# Mutations in an antibody Fv against a bacterial carrier domain

The surface covered by this antibody Fv was a largely helical face of a bacterial carrier domain-containing protein. Exposed hydrophobic side chains lay across its middle, with polar and charged residues around them. All structures and binding changes described here were computed, and none was checked by measurement.

Target sequence: MLEKVRGIAADVLQVGTGEITPQSSTETIEGWDSLRHLSLILAFEQEFGVQFEPEDIDSMNSVERIVGVLEAKLDHRA

Starting Fv: VH: QVQLVESGGNVVQPGRSLRLSCTASGFTFSKNYMHWVRQAPDKGLEWVAIILYDGSGKFYADSVKGRFTISRDNSKDTLYLQMNSLRAEDTAVYYCAKLPLSGGEEEGMDVWGQGTTVTVSS VL: DIQMTQSPSTLSASVGDRVTITCRASQSVLSLFAWYQQKPGKAPKLLIYKASSLGSGVPSRFSGSGSGTEFTLTISGLQPDDFATYYCQQLLDGFTFGQGTKVEIK

Structure prediction before any mutation:
Amino acid sequence: MLEKVRGIAADVLQVGTGEITPQSSTETIEGWDSLRHLSLILAFEQEFGVQFEPEDIDSMNSVERIVGVLEAKLDHRA
Amino acid sequence: QVQLVESGGNVVQPGRSLRLSCTASGFTFSKNYMHWVRQAPDKGLEWVAIILYDGSGKFYADSVKGRFTISRDNSKDTLYLQMNSLRAEDTAVYYCAKLPLSGGEEEGMDVWGQGTTVTVSS
Amino acid sequence: DIQMTQSPSTLSASVGDRVTITCRASQSVLSLFAWYQQKPGKAPKLLIYKASSLGSGVPSRFSGSGSGTEFTLTISGLQPDDFATYYCQQLLDGFTFGQGTKVEIK
Repeated sequence: MLEKVRGIAADVLQVGTGEITPQSSTETIEGWDSLRHLSLILAFEQEFGVQFEPEDIDSMNSVERIVGVLEAKLDHRA
Repeated sequence: QVQLVESGGNVVQPGRSLRLSCTASGFTFSKNYMHWVRQAPDKGLEWVAIILYDGSGKFYADSVKGRFTISRDNSKDTLYLQMNSLRAEDTAVYYCAKLPLSGGEEEGMDVWGQGTTVTVSS
Repeated sequence: DIQMTQSPSTLSASVGDRVTITCRASQSVLSLFAWYQQKPGKAPKLLIYKASSLGSGVPSRFSGSGSGTEFTLTISGLQPDDFATYYCQQLLDGFTFGQGTKVEIK
């Protein structure tokens, strides 16, 4: 999970994978602005086949939080 | 019958303002990202703006940033575009389009209105 | 900005032909990519989403392929209804469209 999330985030944010850590966030990555955040959401929805709610999107402001939301969404799929 | 209908297009002078509306029916409006896309006469498509399904985020093409404001009223299933300081290069047909929120659905602009024409000329 | 460049700009073909339209992105857009068809005086219609998935009600003679920076739309067995302009779009950053490819009857 984490490695896949790191790869996608690196591509969308246009940074090297080595720059992406679990603590990477909208406040630590300069290029992670509001539009790139939407781009990340769309990329994760496509990759994992999930739908995010507004409160999910608001909470997905770091890599570790993104992983947490994704794990919760995938655990609730029957 | 899923439908988007734009209105408010007009002929206006440079520097004036105009407000476009887009009314949705036949689908859950609040579950969709909404876009404005424009097409100048005999030109290609140009993305203008997107708004998140709850209205919390708004994003614009550089060509309209600071002049245009996208908004939505989910209680009326209506999308808006406020266009200020209009220029000749804003002359176009303006379409609204929806982008589904679901990761298992058609992840593209799957429903478009028929467009409303804005002409900016002196 | 991510630039989307289509080729060719205009294509002449006959009914029954196999046609191929290419779209190249200035940087990787993953598979956040769509194709649209537009006829004169009409709104665009979604053909392909996620680079290769057929939109609802789209005939199976349309197919899409590619990922990253290079994408292809193929029409197998061109029909009279397919003479139109086709646009690619990236959905990664800024939702930019290609300049369009007009498919004309030969």

Numbering runs sequentially along each chain rather than by an antibody convention. Binder residues carry the label VH or VL, and unlabelled residues belong to the target.

In the starting model, VH Tyr33 and VL Phe95 lay against Leu38 and Leu42, while VH Phe59 covered Ser34 and Leu35. The backbones of VL Ser31 and VL Leu92 hydrogen-bonded to Gln46 and Ser39, respectively. Each candidate was made from the best design so far, called the template, and compared with it.

## VH Leu53, VH Gln105 and VL Arg94

The first candidate had leucine in place of VH Tyr53, glutamine in place of VH Glu105 and arginine in place of VL Gly94. Its predicted binding placed it above the starting design.

In CDR-H2, the tyrosine had hydrogen-bonded to the Glu53 backbone and rested on Pro54 and Ile57. The smaller leucine only grazed Pro54, and VH Leu101 took up packing on both residues. VL Arg94 brushed Leu35, while VH position 105 made no lasting contact in either form. No single mutation could be credited, and all three entered the template.

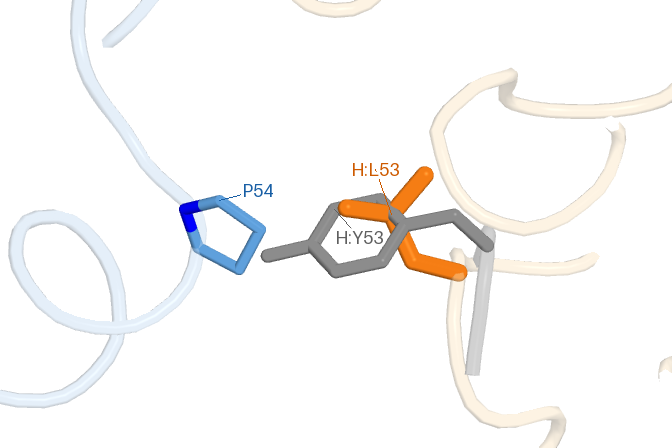
Leucine (orange) in place of VH Tyr53 (gray) beside target Pro54 (blue), with the old binder laid onto the new pose. In every panel, a dashed line is a polar contact in that particular model; a bond that most other predictions lack is treated as absent in the text.

## VH Asp53 and VL Ile32

With aspartate in place of VH Leu53 and isoleucine in place of VL Leu32, engagement with the target was predicted to fade sharply.

VH Leu53 had lightly touched Pro54, and VL Leu32, in CDR-L1, had packed against Leu42 and Ala43. The candidate could not be placed reliably on the target, leaving it unclear whether the added charge or the altered shape mattered more.

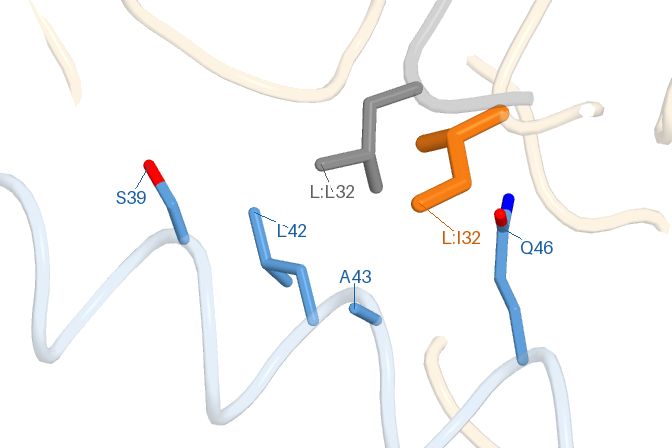
Isoleucine in place of VL Leu32, with target Ser39, Leu42, Ala43 and Gln46.

## VH Leu59, VH Pro102 and VL Ile92

Leucine in place of VH Phe59, proline in place of VH Ser102 and isoleucine in place of VL Leu92 made the binder far inferior to the template in predicted binding.

The original residues had met Ser34 and Leu35, Gln51, and Val12 and Ser39, respectively. No dependable complex emerged. Losing an aromatic ring, stiffening CDR-H3 or reshaping a CDR-L3 contact could each have contributed.

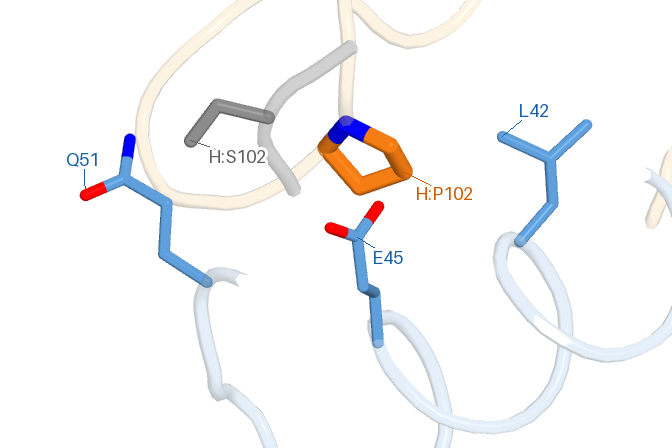
Proline in place of VH Ser102 near target Leu42, Glu45 and Gln51, with the candidate laid onto the template's pose.

## VL Ile32

Isoleucine in place of VL Leu32, this time alone, put predicted binding far below the template's.

Isoleucine kept the contact with Ala43 but no longer packed on Leu42. VL Ser31 regained its backbone hydrogen bond to Gln46, while VH Glu107 lost its own bond to that residue. Leucine and isoleucine are equally large, but isoleucine branches closer to the backbone, so the site apparently depended on shape as well as hydrophobicity.

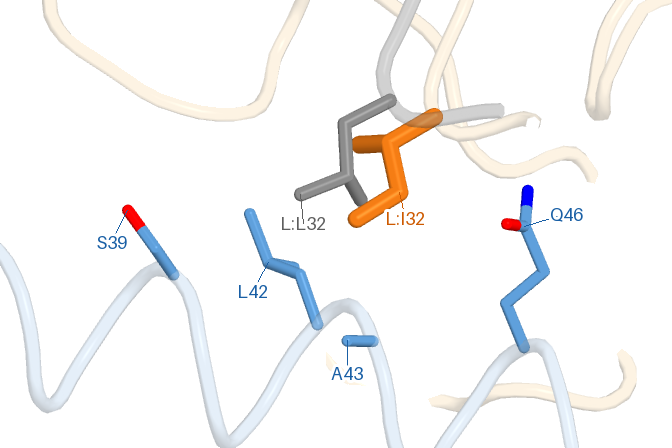
Isoleucine in place of VL Leu32, shown against target Ser39, Leu42, Ala43 and Gln46.

## VH Tyr107, VL Val32 and VL Tyr94

This candidate had tyrosine in place of VH Glu107, valine in place of VL Leu32 and tyrosine in place of VL Arg94. Its engagement with the target likely fell steeply.

The tyrosines packed on Leu42 and Leu35, respectively, but valine gave up Leu42 and Ala43 and merely skimmed Gln46. VH Leu101 also left Pro54 and Ile57. Valine branches as isoleucine does, so the result fitted a preference for leucine at VL position 32 without isolating it.

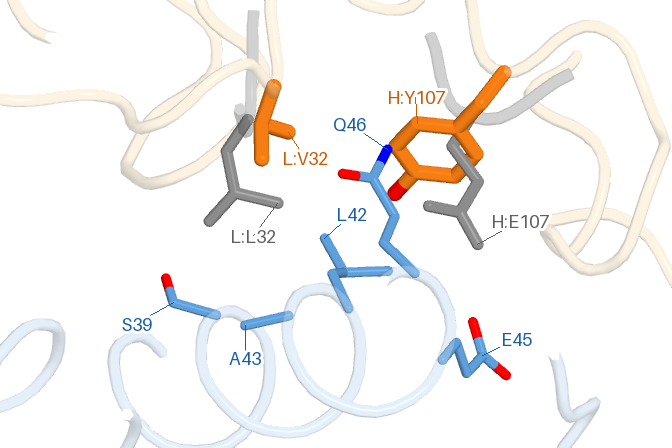
Tyrosine in place of VH Glu107 and valine in place of VL Leu32, with target Ser39, Leu42, Ala43, Glu45 and Gln46.

## VH Leu57

In terms of predicted binding, leucine in place of VH Gly57 left the binder inferior to the template.

The CDR-H2 glycine had just reached Ser34, whereas leucine found no lasting partner. Other contacts rearranged, with VH Leu52 moving from Ser34 to Leu38 and VH Leu101 losing Pro54 and Ile57. The loop may have needed glycine's small size or backbone freedom.

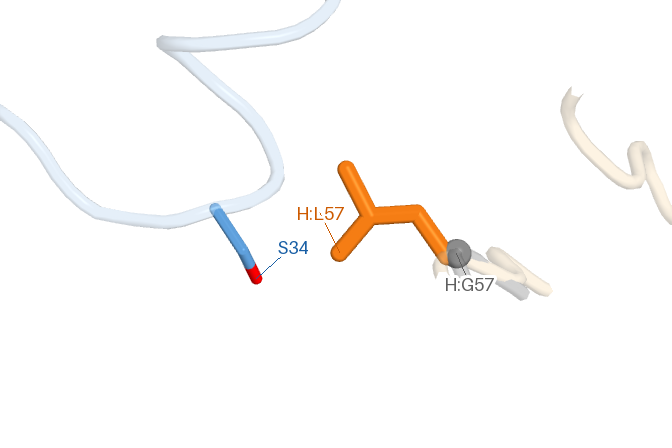
Leucine in place of VH Gly57 near target Ser34, with the old binder laid onto the new pose.

## VL Lys30

Lysine in place of VL Leu30 ranked far below the template in computed binding.

The leucine had rested against Asp11, which might suggest an opportunity for a salt bridge. With lysine, however, the binding position became uncertain. Val12 and Ala43 were also nearby, so a nonpolar side chain may have suited this spot better than a flexible, charged one.

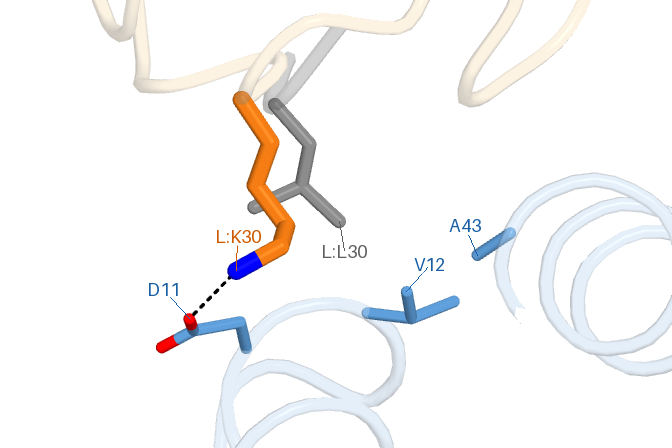
Lysine in place of VL Leu30, with target Asp11, Val12 and Ala43.

## VH Phe33, VH Ser104 and VL Pro92

With phenylalanine in place of VH Tyr33, serine in place of VH Gly104 and proline in place of VL Leu92, modelled engagement dropped greatly.

The tyrosine had covered Leu38, and the glycine had brushed Gln51. VL Leu92 had packed on Val12 and made a backbone hydrogen bond to Ser39. Proline restricts the backbone and could have disturbed that bond, but without a trustworthy structure or separate mutations the cause stayed open.

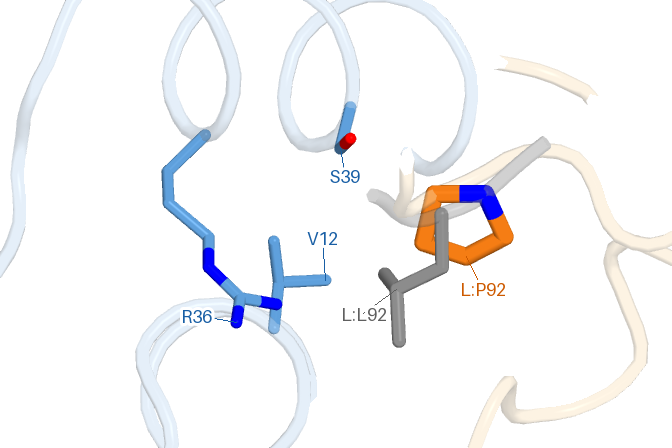
Proline in place of VL Leu92, with target Val12, Arg36 and Ser39.

## VH Tyr107

Tyrosine in place of VH Glu107, on its own, presumably made the Fv a poorer binder than the template.

The CDR-H3 glutamate had hydrogen-bonded to Gln46 while lying near the similarly charged Glu45. Tyrosine removed the charge but lost the bond, making only glancing contact with Leu42 and Gln46. A hydrogen bond from VL Gln27 to Gln14 also disappeared. Any relief of repulsion apparently failed to offset these losses.

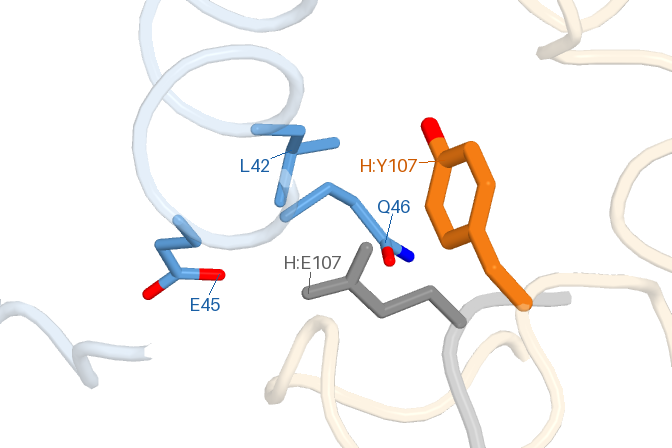
Tyrosine in place of VH Glu107, with target Leu42, Glu45 and Gln46.

## VH Phe99 and VL Glu93

Phenylalanine in place of VH Leu99 and glutamate in place of VL Asp93 placed predicted binding below the template's.

The leucine had grazed Leu42, but the larger ring made no persistent contact. Glutamate preserved the salt bridge to Arg36 while shifting its packing from Arg36 to Leu35, and VH Leu101 lost Pro54 and Ile57. Neither added bulk nor added length appeared to help, though their effects were not separated.

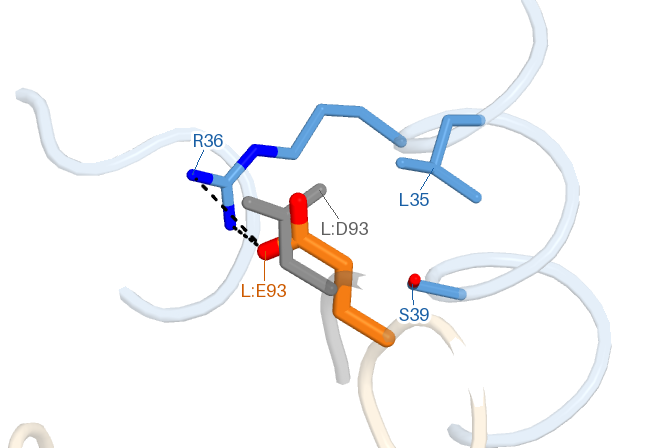
Glutamate in place of VL Asp93, with target Leu35, Arg36 and Ser39.

## VH Val50 and VL Gln92

The candidate with valine in place of VH Ile50 and glutamine in place of VL Leu92 was expected to engage the target much more weakly.

VH Ile50 had lightly touched Leu35 and Leu38, while glutamine put a polar amide where leucine had packed on Val12. The models offered no convincing arrangement. Every replacement of VL Leu92 had accompanied a large predicted loss, although always alongside other mutations.

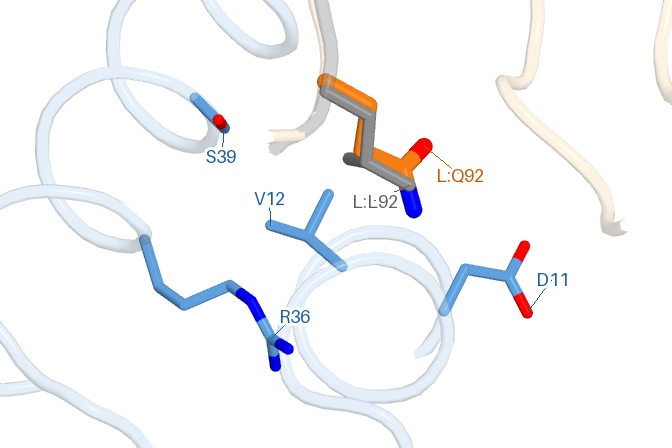
Glutamine in place of VL Leu92, with target Asp11, Val12, Arg36 and Ser39.

## VH Glu59, VH Ile101 and VH Asp107

Glutamate in place of VH Phe59, isoleucine in place of VH Leu101 and aspartate in place of VH Glu107 made the binder inferior to the template in predicted binding.

VH Glu59 kept Leu35 but lost Ser34, and VH Ile101 exchanged Pro54 for Phe52 while retaining Ile57. VH Asp107 lost the hydrogen bond to Gln46 yet stayed near Glu45. That lingering repulsion, or the new charge against hydrophobic Leu35, may have been costly.

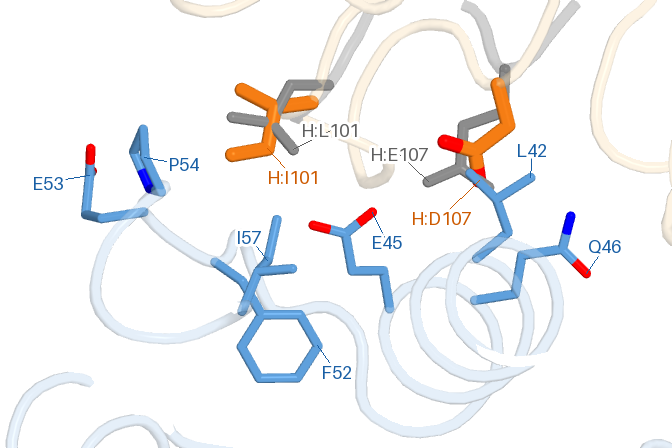
Isoleucine in place of VH Leu101 and aspartate in place of VH Glu107, with target Leu42, Glu45, Gln46, Phe52, Glu53, Pro54 and Ile57.

## VH Asn53, VH Arg102 and VL Tyr32

Asparagine in place of VH Leu53, arginine in place of VH Ser102 and tyrosine in place of VL Leu32 put computed binding far beneath the template's.

The original residues had touched Pro54, Gln51, and Leu42 and Ala43, respectively. No credible complex was obtained. Tyrosine may have been too bulky for a site that seemed fitted to leucine, but the other mutations could also have been responsible.

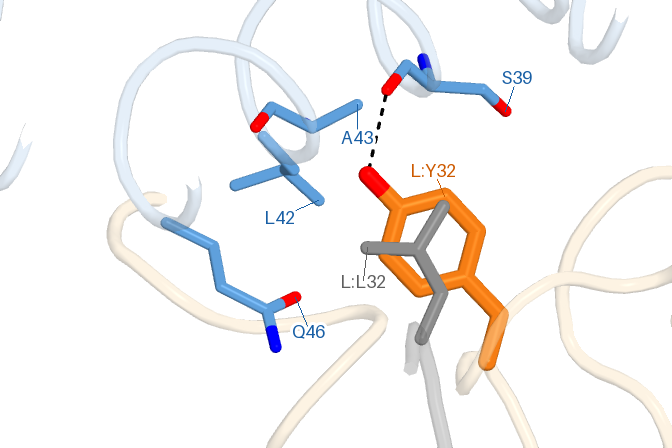
Tyrosine in place of VL Leu32, with target Ser39, Leu42, Ala43 and Gln46.

## VH Gln101 and VH Asp107

With glutamine in place of VH Leu101 and aspartate in place of VH Glu107, engagement with the target was predicted to intensify.

The Fv shifted on the target. VH Gln101 left Pro54 and Ile57 and brushed Gln51, while VH Asp107 no longer lay against Glu45 or Gln46. VH Tyr33 moved from Leu38 to Leu42 and hydrogen-bonded to Glu45, and the VH Lys31 backbone bonded to Gln51.

Glu45 thus had a hydrogen-bond donor beside it instead of a like charge, a plausible source of the gain. VH Asp107 had also appeared in a poorer candidate, so its effect may have depended on the accompanying mutations. Both changes joined the template.

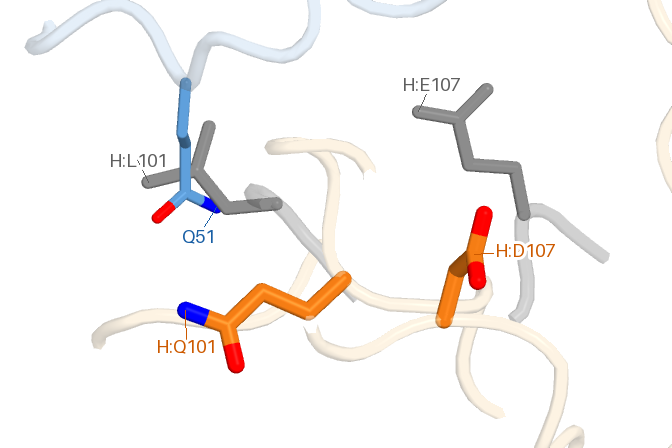
Glutamine in place of VH Leu101 and aspartate in place of VH Glu107, with target Gln51 and the old binder laid onto the new pose.

## VH Asn59, VL Asn32 and VL Ile93

Asparagine in place of VH Phe59, asparagine in place of VL Leu32 and isoleucine in place of VL Asp93 left the binder far inferior to the new template in predicted binding.

VH Phe59 had covered Ser34, Leu35 and Leu38, and VL Leu32 had covered Leu42, Ala43 and Gln46. VL Asp93 had only skimmed Leu35 and Ser39. The candidate's placement was unresolved, perhaps because small polar amides had replaced two broad hydrophobic contacts.

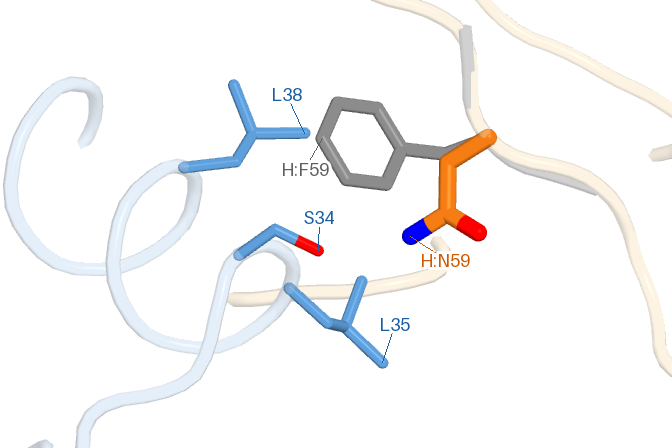
Asparagine in place of VH Phe59 near target Ser34, Leu35 and Leu38, with the candidate laid onto the template's pose.

## VH Lys109

Lysine in place of VH Met109 placed predicted binding above the template's.

Neither side chain at this CDR-H3 position made lasting contact with the target. Elsewhere, VH Ser102 gained packing on Gln46 and VL Asp93 on Leu35, while VH Leu53 lost Pro54. The contacts did not explain the gain, which may have arisen indirectly through the shape of the loop. The mutation was retained.

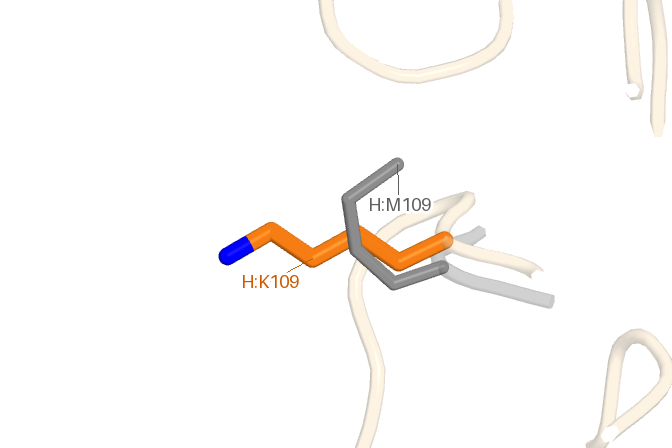
Lysine in place of VH Met109, with no target residue close enough to be drawn.

## The design with VH Leu53, Gln101, Gln105, Asp107 and Lys109 and VL Arg94

This last template was the best design overall. Its predicted binding was far better than that of the starting Fv, and its interface was modelled with confidence.

Final Fv: VH: QVQLVESGGNVVQPGRSLRLSCTASGFTFSKNYMHWVRQAPDKGLEWVAIILLDGSGKFYADSVKGRFTISRDNSKDTLYLQMNSLRAEDTAVYYCAKLPQSGGQEDGKDVWGQGTTVTVSS VL: DIQMTQSPSTLSASVGDRVTITCRASQSVLSLFAWYQQKPGKAPKLLIYKASSLGSGVPSRFSGSGSGTEFTLTISGLQPDDFATYYCQQLLDRFTFGQGTKVEIK

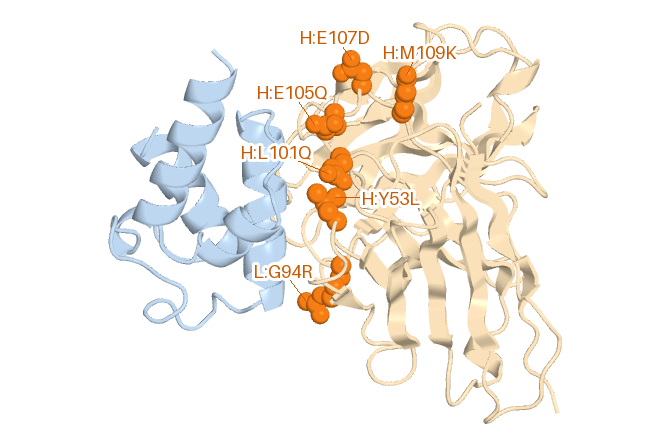
The whole final complex, with the target pale blue, the binder pale orange and the side chains that differ from the start as orange spheres.

## What the predictions favored on this target

The predictions favored hydrophobic cover for Leu35, Leu38 and Leu42, supplied by the rings of VH Tyr33, VH Phe59 and VL Phe95 together with VH Leu52 and VL Leu32. The clearest preferences, each supported by a single mutation, were for leucine over isoleucine at VL position 32, leucine over lysine at VL position 30 and glycine over leucine at VH position 57. Keeping VH Phe59 and VL Leu92 was also favored, though only on evidence from combined mutations.

Around that core, the best model used uncharged hydrogen-bond partners: VH Tyr33 for Glu45, VH Ser102 and the VL Ser31 backbone for Gln46, the VH Lys31 backbone for Gln51, and the VL Leu92 backbone for Ser39. It did without the starting salt bridge between VL Asp93 and Arg36.

The predictions argued against polar replacements over the exposed leucines, early-branching side chains at VL position 32 and extra bulk at VH positions 57 and 107. They also suggested keeping acidic side chains away from Glu45, provided the surrounding hydrogen bonds were preserved or replaced.